User: The target is a protein containing a tetratricopeptide repeat group 5 domain, possibly just one domain of it, and the binder is an 88-residue minibinder.

Target: MTADLKNDVNRRVAALFAAIDDYDEQKFIAEVDALAAELPEDDADGIFHRGCARDSWGHSDLAVPLYARALEIGGLTGENSRRAVIQMSSSLRNIGRAEDGLATLLKEKDAGGEDHLSDALDCTIALCLSTLGRDREGLSLVLVALAKHLPRYNRSMGNYGRLLLEG

Starting binder: SSSSAAADDDDDDDDAGLSPEERLERAANRMFFLDMARLSAASAASSSSSSSSSSDDDDDDDDIESALIIFLALQFLSHVLERLKEEE

Predicted complex (target, then binder):
């Protein structure tokens, strides 16, 4: 498989997702699966695309094993590795496995640096925490993340969020 | 800035049997996923060009990221309120 083929498939999948509102569920998943089939069966990006297609239509139960397999194989392009962790963990929460989702997210947070997905990572951690009844911990993370995106009160809200845990 | 949202009618068969809460959760999950996909696509395009002097008219990443974080924060608050209601 050449780099040109993989780049071309990834580009065409992105275009398909940009047009998702023009499709019904069955047709969309079939189109994504057809594009993924142009890659080897064990290509992590292809498996990731199949998971994303099902996830985008609410099938968290089908998406989780696909994300897990893509992460296990490795070699996801660009930010797709962190993206797969966040999306799998959100789907795990949706199907009643919030403890597993939280553990996966915390491992990623501990291992990774700051990037433009870092606030989404923290908010997803907070959602898992809330599902597990740990609301004060979750609110602290949400306020710190949200503060960066307010037009004003960035420092004040961030400090308020951190003070919730006194820590 | 008033807008009339389209009716919440879905034309998919997989809405059959879903509670209003399940429909809301499905819609929220789809928006979350689409924003994650958009952030990833914008980052990939930026990485491939690698030019430092490109025009800055493409600040859509910051808007998408901010919208995503605001949405997740509101989703978090919704879950907290629902759990407080159950504890009564």
């Amino acid at each position: 498989m050449t780099a040109d083929l993989k780049n071309d498939v990834n580009r065409r999948v992105a275009a398909l997702f940009a047009a998702i509102d023009d499709y019904d569920e069955q047709k969309f998943i079939a189109e994504v699966d057809a594009l993924a089939a142009e890659l080897p069966e064990d290509d992590a990006d292809g498996i990731f695309h199949r998971g994303c297609a099902r996830d985008s239509w609410g099938h968290s139960d089908l998406a989780v094993p696909l994300y897990a397999r893509a992460l296990e194989i490795g070699g996801l392009t660009g930010e797709n590795s962190r993206r797969a962790v966040i999306q799998m963990s959100s789907s795990l929460r949706n199907i009643g496995r919030a403890e597993d989702g939280l553990a996966t997210l915390l491992k990623e947070k501990d291992a990774g640096g700051e990037d433009h997905l870092s606030d989404a990572l923290d908010c997803t951690i907070a959602l898992c925490l809330s599902t597990l009844g740990r609301d004060r911990e979750g609110l602290s993370l949400v306020l710190v993340a949200l503060a960066k995106h307010l037009p004003r009160y960035n420092r004040s809200m961030g400090n308020y969020g951190r003070l919730l845990l006194e820590g | 800035s008033s807008s009339s949202a389209a009716a919440d009618d879905d034309d998919d068969d997989d809405d059959a049997g879903l509670s209003p809460e399940e429909r809301l959760e499905r819609a929220a999950n789809r928006m979350f996923f689409l924003d994650m996909a958009r952030l990833s696509a914008a980052s990939a395009a930026s990485s491939s060009s690698s030019s430092s002097s490109s025009s800055d008219d493409d600040d859509d990443d910051d808007d998408i990221e901010s919208a995503l974080i605001i949405f997740l924060a509101l989703q978090f608050l919704s879950h907290v309120l629902e759990r407080l209601k159950e504890e009564e």

What is the site like?

Model: It is mostly helical. The binder's first helix runs past target Ile20, Asp55, Ile86 and Glu79, while its second covers a largely nonpolar stretch including target Cys123, Leu127 and Val142. All structures and effects here are computed, and none has experimental confirmation.

User: In the first helix, binder Ser43 hydrogen-bonds to target Glu79. Would S43R be a step backward?

Model: No, a predicted step forward. Arg43 forms a salt bridge with Glu79, and both packs against and hydrogen-bonds to target His116. Its reach and positive charge probably suit that pair. This becomes the running best.

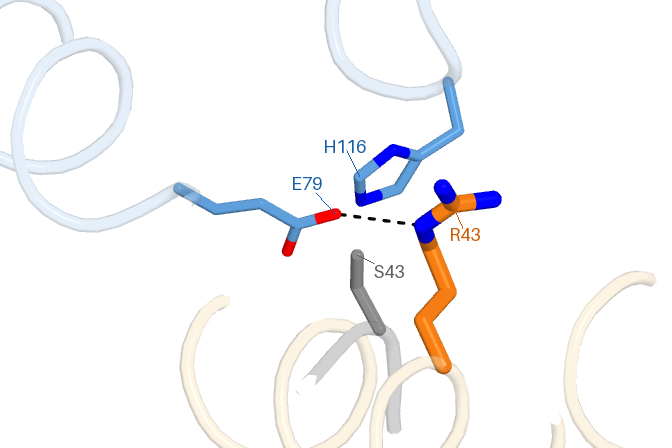
S43R beside target Glu79 and His116, with the old side chain gray, the new one orange and target residues blue. Throughout, dashed lines are the polar contacts of just the one model drawn; a bond that most other predictions lack is treated as absent in the text.

User: I'm thinking about E65Y with R83Y, in the second helix. Binder Glu65 touches target His149, near like-charged Asp119. Binder Arg83 pairs with target Asp135 and hydrogen-bonds to Ser130's backbone. Worth it?

Model: Probably not; binding is predicted to fall. Tyr65 gains hydrogen bonds to the backbone of target His116 and Ala120, but Tyr83 only grazes Asp135. Losing the charge pair may outweigh the gain, though the replacements aren't tested separately. Both are dropped.

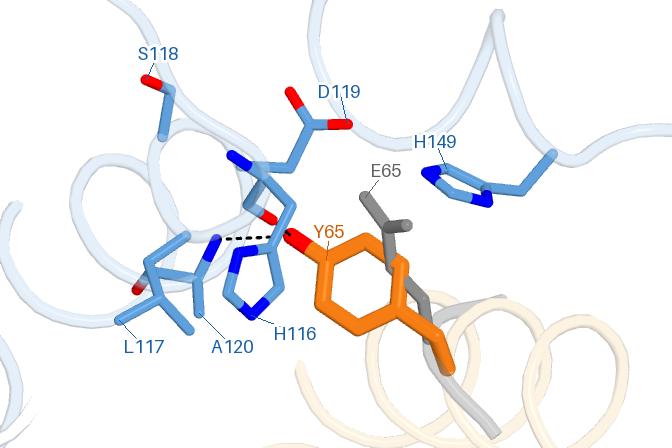
E65Y near target His116, Asp119, Ala120 and His149.

User: Binder Ser66 rests against target His149 and hydrogen-bonds to it. Is S66N bad news for binding?

Model: Neither good nor bad, by prediction. Asn66 keeps the hydrogen bond, so either polar side chain seems to serve. Serine stays.

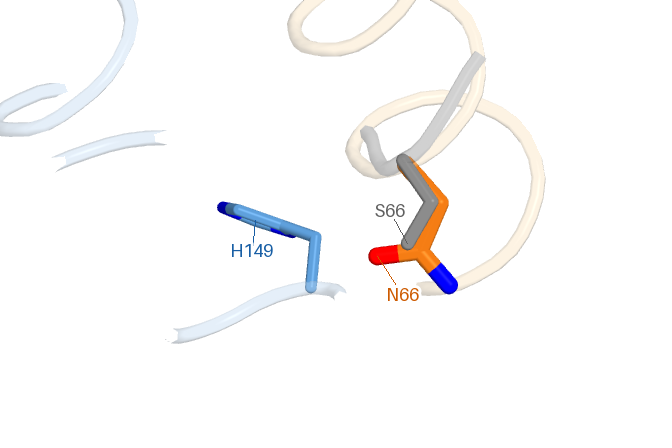
S66N beside target His149.

User: Would L39M set us back, given that binder Leu39 leans on target His116?

Model: No, the prediction is more like standing still. Met39 supplies a similar nonpolar contact with His116. Binder Arg43 loses its salt bridge without evident cost, but the running best is unchanged.

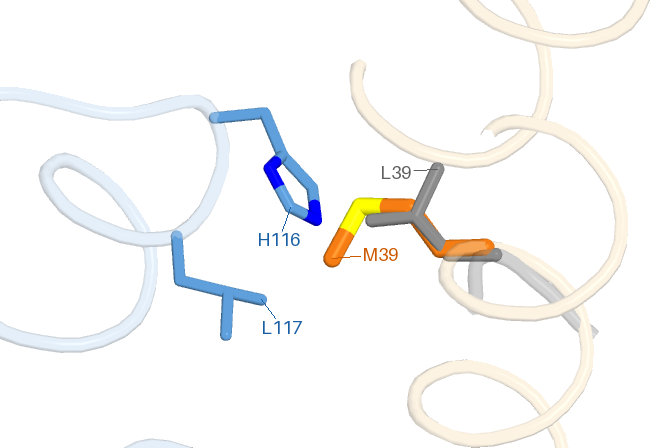
L39M near target His116 and Leu117.

User: Binder Leu72 sits against target Ala120 and Cys123. Is L72M worthwhile?

Model: Not for binding; no change is expected. Met72 keeps those contacts and reaches target Thr124, apparently adding little. Leucine remains.

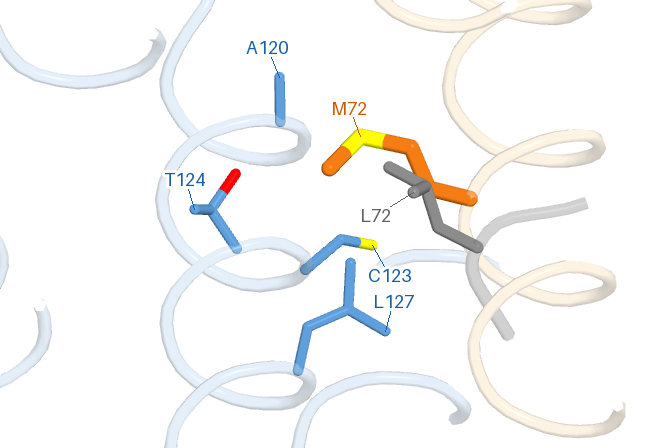
L72M among target Ala120, Cys123, Thr124 and Leu127.

User: Binder Asn29 hydrogen-bonds to target Asn94, and Leu39 still touches target His116. Is N29H with L39I bad news?

Model: No, the prediction is good news. His29 nestles against target Asp55, Ser90 and Ser91, hydrogen-bonding to each, while Ile39 hardly reaches His116. A ring that can donate and accept hydrogen bonds plausibly suits this polar patch, but the gain belongs to the pair. Both enter the running best.

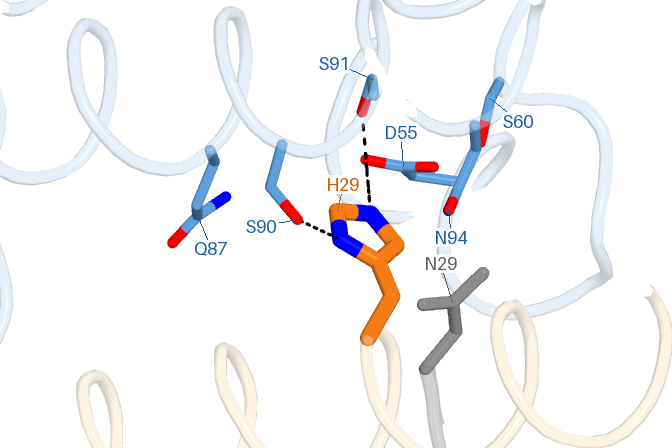
N29H among target Asp55, Ser90, Ser91 and Asn94.

User: Binder Glu25 forms a salt bridge with target Arg93. Would E25Q be a step backward?

Model: No, it is predicted to hold level. Gln25 lies against Arg93 and hydrogen-bonds to target Asn94, perhaps making up for the missing charge. Glutamate is retained.

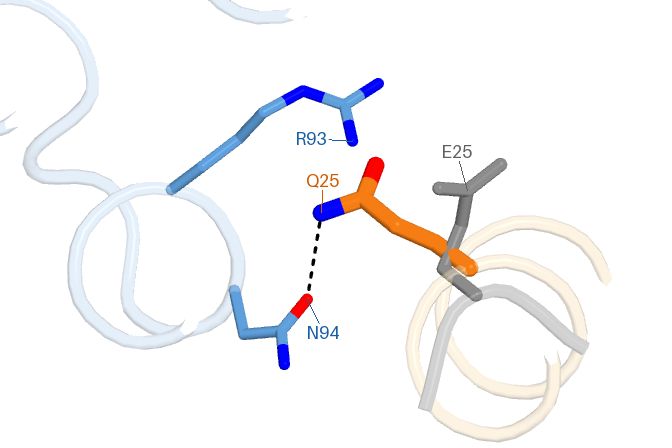
E25Q beside target Arg93 and Asn94.

User: What about E25T with R83A? Binder Glu25 pairs with target Arg93, and binder Arg83 holds target Asp135 and Ser130. Worth trying?

Model: Probably not; weaker binding is predicted. The short side chains scarcely reach those partners, and both salt bridges vanish. This round and the tyrosine round both remove binder Arg83, which casts suspicion on that loss without isolating it. Neither replacement is kept.

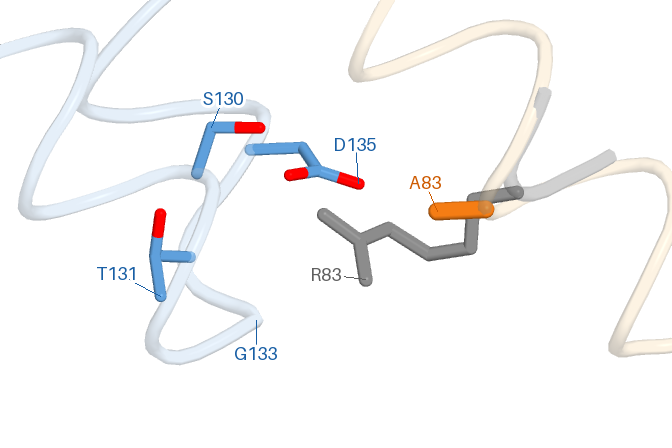
R83A near target Ser130, Thr131 and Asp135.

User: Binder Phe33 contacts target Cys52, Asp55, Ser56 and Gln87. Does F33V spell trouble?

Model: No, binding is predicted to improve. Val33 itself touches only Asp55, but its neighbors gain: binder His29 meets target Asn94, Phe32 regains target Ser90, and Leu34 regains target Ile20. The smaller side chain may let the helix settle more comfortably. Val33 joins the running best.

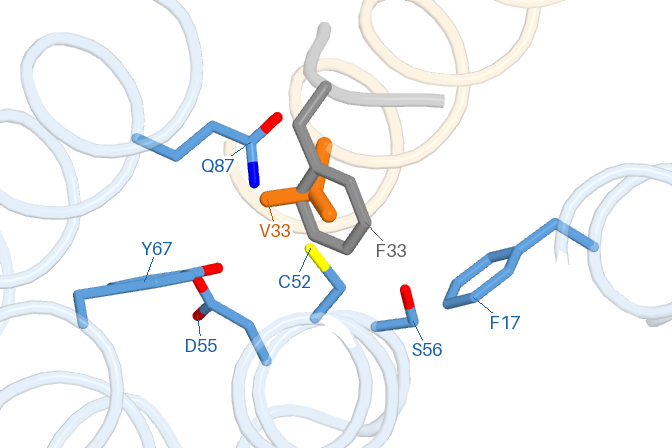
F33V near target Cys52, Asp55, Ser56 and Gln87.

User: Binder Asp14, in a loop, has no lasting target contact, and Leu34 touches target Ile20. Would D14R with L34R lose ground?

Model: No, the modelled binding stands still. Arg14 reaches the target's Glu25 and Trp57 backbone. Arg34 keeps Ile20, pairs with target Asp21 and hydrogen-bonds to Ser56's backbone. Binder Arg30 loses its own bond to that backbone and Arg43 its salt bridge, so gains and losses may cancel. Neither replacement is adopted.

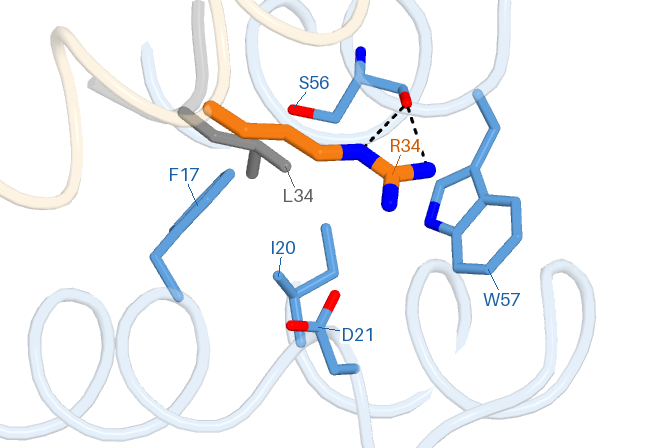
L34R near target Ile20, Asp21 and Ser56.

User: Binder Ile39 just brushes target His116, while Ser66 hydrogen-bonds to target His149. Is I39L with S66R worth it?

Model: Not for binding, which is expected to stay about the same. Leu39 restores packing with His116, while Arg66 largely loses His149. Either these offset each other or neither matters much. The running best stands.

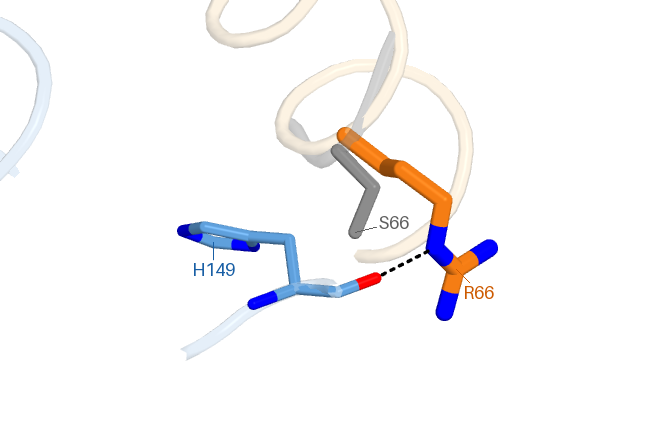
S66R beside target His149.

User: Is L34R alone bad news, replacing the leucine against target Ile20?

Model: The prediction is neutral. Arg34 again touches Ile20, pairs with target Asp21 and bonds to Ser56's backbone as binder Arg30 lets go. That looks like an exchange of contacts, so Leu34 stays.

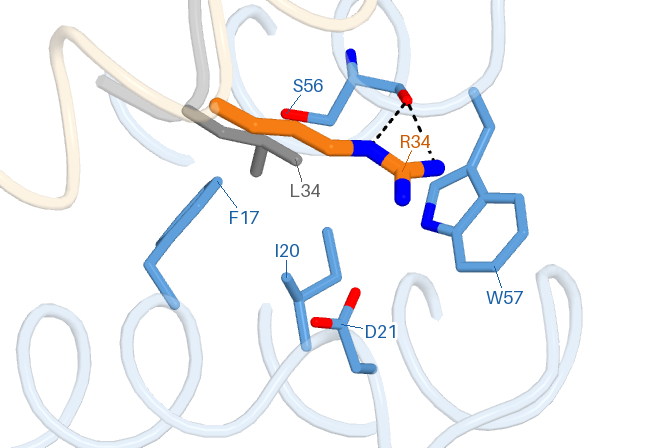
L34R beside target Ile20, Asp21 and Ser56.

User: And would D14R alone be a step backward, given that binder Asp14 holds nothing on the target?

Model: No, no movement is predicted. This time Arg14 finds no stable partner, suggesting that its earlier loop contacts are unreliable. It isn't carried forward.

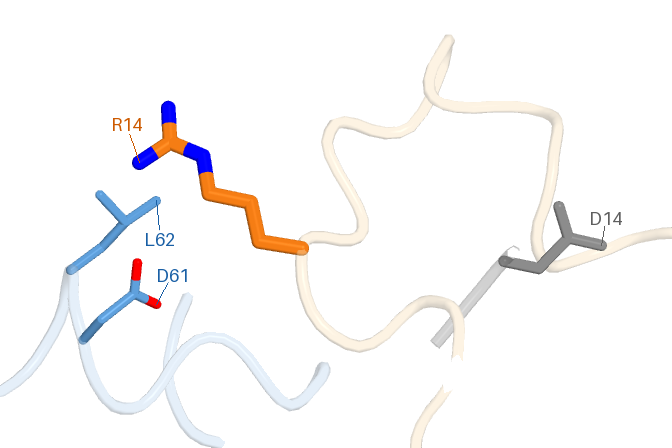
D14R near target Asp61 and Leu62, with the old binder overlaid on the new pose.

User: I'm considering R38K with D57L. Binder Arg38, in the first helix, and Asp57, in the second, both lack persistent target contacts. Worthwhile?

Model: Not for binding; no change is expected. Neither new side chain engages the target, which probably explains it. Both are set aside.

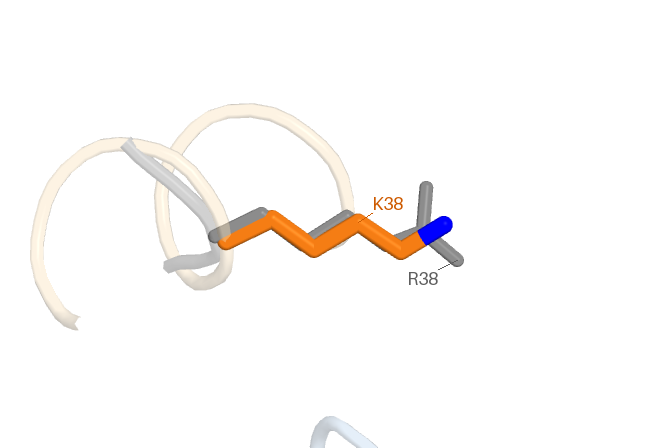
R38K, with no target residue close enough to draw.

User: Is R38K by itself bad news, with that arginine still unengaged?

Model: Neither good nor bad in the prediction. Lys38 keeps the charge and also stays off the target. Arginine remains.

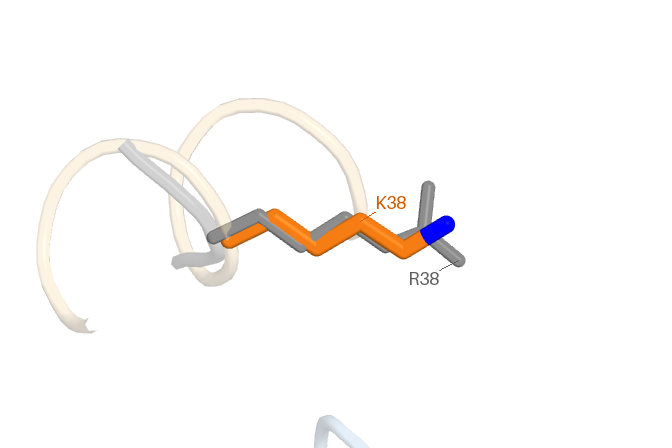
R38K alone, with no target residue within drawing range.

User: Binder Ala6 lies in a loop with no regular target contact. Would A6D be a setback?

Model: No, predicted binding holds steady. Asp6 finds no partner either, so its charge presumably has little to act on. It isn't kept.

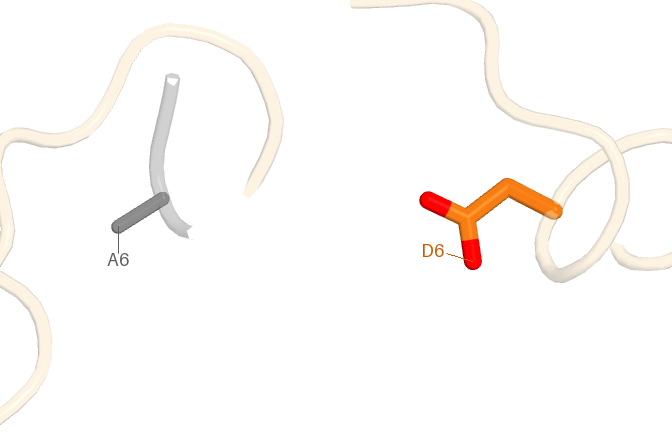
A6D, with the old binder overlaid on the new pose and no target residue near enough to draw.

User: Binder Arg30 lies along target Ser56, Trp57 and Gly58, bonding to Ser56's backbone, and Leu72 touches target Cys123. Is R30K with L72M worth it?

Model: Not for binding; the prediction is about the same. Lys30 keeps the packing without the hydrogen bond, and Met72 again adds target Thr124. Similar side chains seem to cover much the same surface. The running best stays.

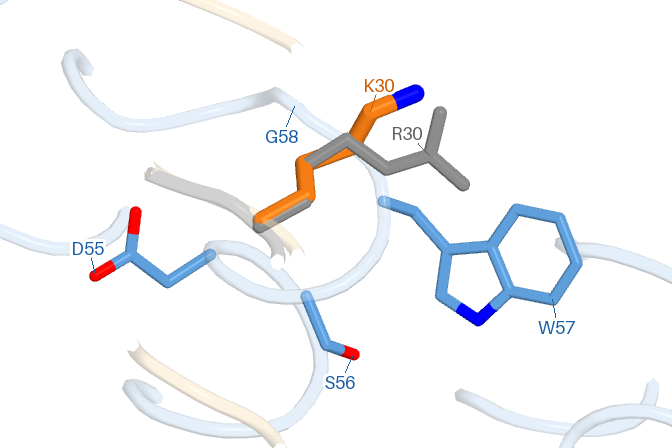
R30K along target Ser56, Trp57 and Gly58.

User: Binder Ser40 rests on the target's Arg83. Is S40A bad news?

Model: Neither good nor bad is predicted. Ala40 makes the same contact, so the hydroxyl appears dispensable. The replacement isn't adopted.

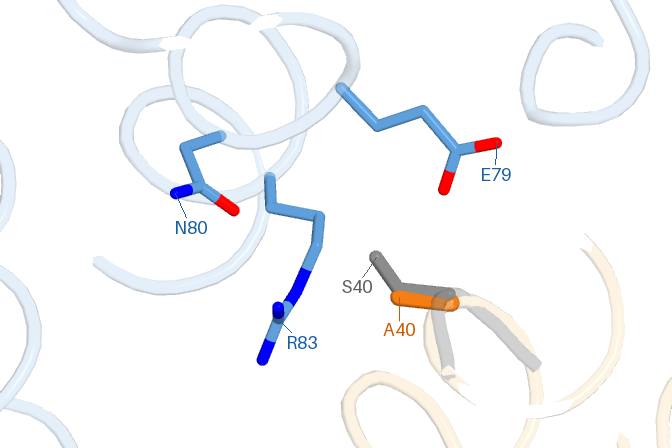
S40A near target Glu79, Asn80 and Arg83.

User: Which design comes out best overall?

Model: The one carrying S43R, N29H, L39I and F33V. It is predicted to bind far better than the start, with a confidently modelled interface.

Final binder: SSSSAAADDDDDDDDAGLSPEERLERAAHRMFVLDMARISAARAASSSSSSSSSSDDDDDDDDIESALIIFLALQFLSHVLERLKEEE

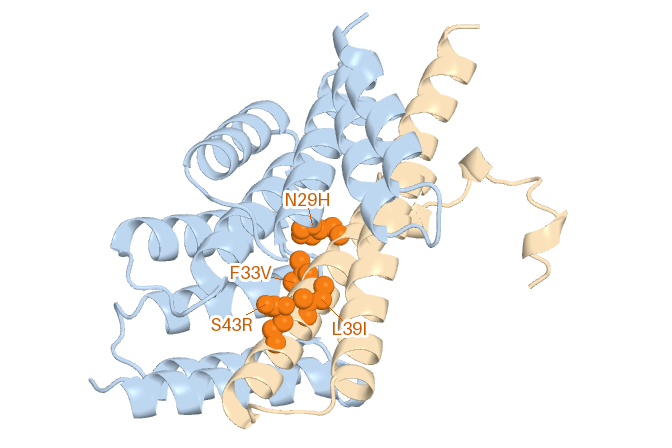
The whole final complex, with the target pale blue, the binder pale orange and side chains that differ from the start as orange spheres.

User: So what does this target want from a binder?

Model: On the first helix, the predictions favor a long, positive side chain at 43, reaching target Glu79 and His116, and compact valine over phenylalanine at 33. Histidine at 29 fits target Asp55, Ser90 and Ser91, though its gain comes together with Ile39.

Nonpolar contacts fill out the modelled interface. Binder Phe32 and Met36 cover target Ile86, Ile69 lies over target Ala120 and Cys123, and Phe76 meets target Leu139 and Val142. These positions are never varied, so their importance is inferred from structure. Conservative changes at binder 25, 30, 39, 40, 66 and 72 appear tolerated.

The predictions also favor keeping binder Arg83 against target Asp135 and Ser130, although the evidence comes from paired replacements. They argue against removing that arginine, restoring the bulky ring at 33, or expecting gains from loop positions and others that stay off the target.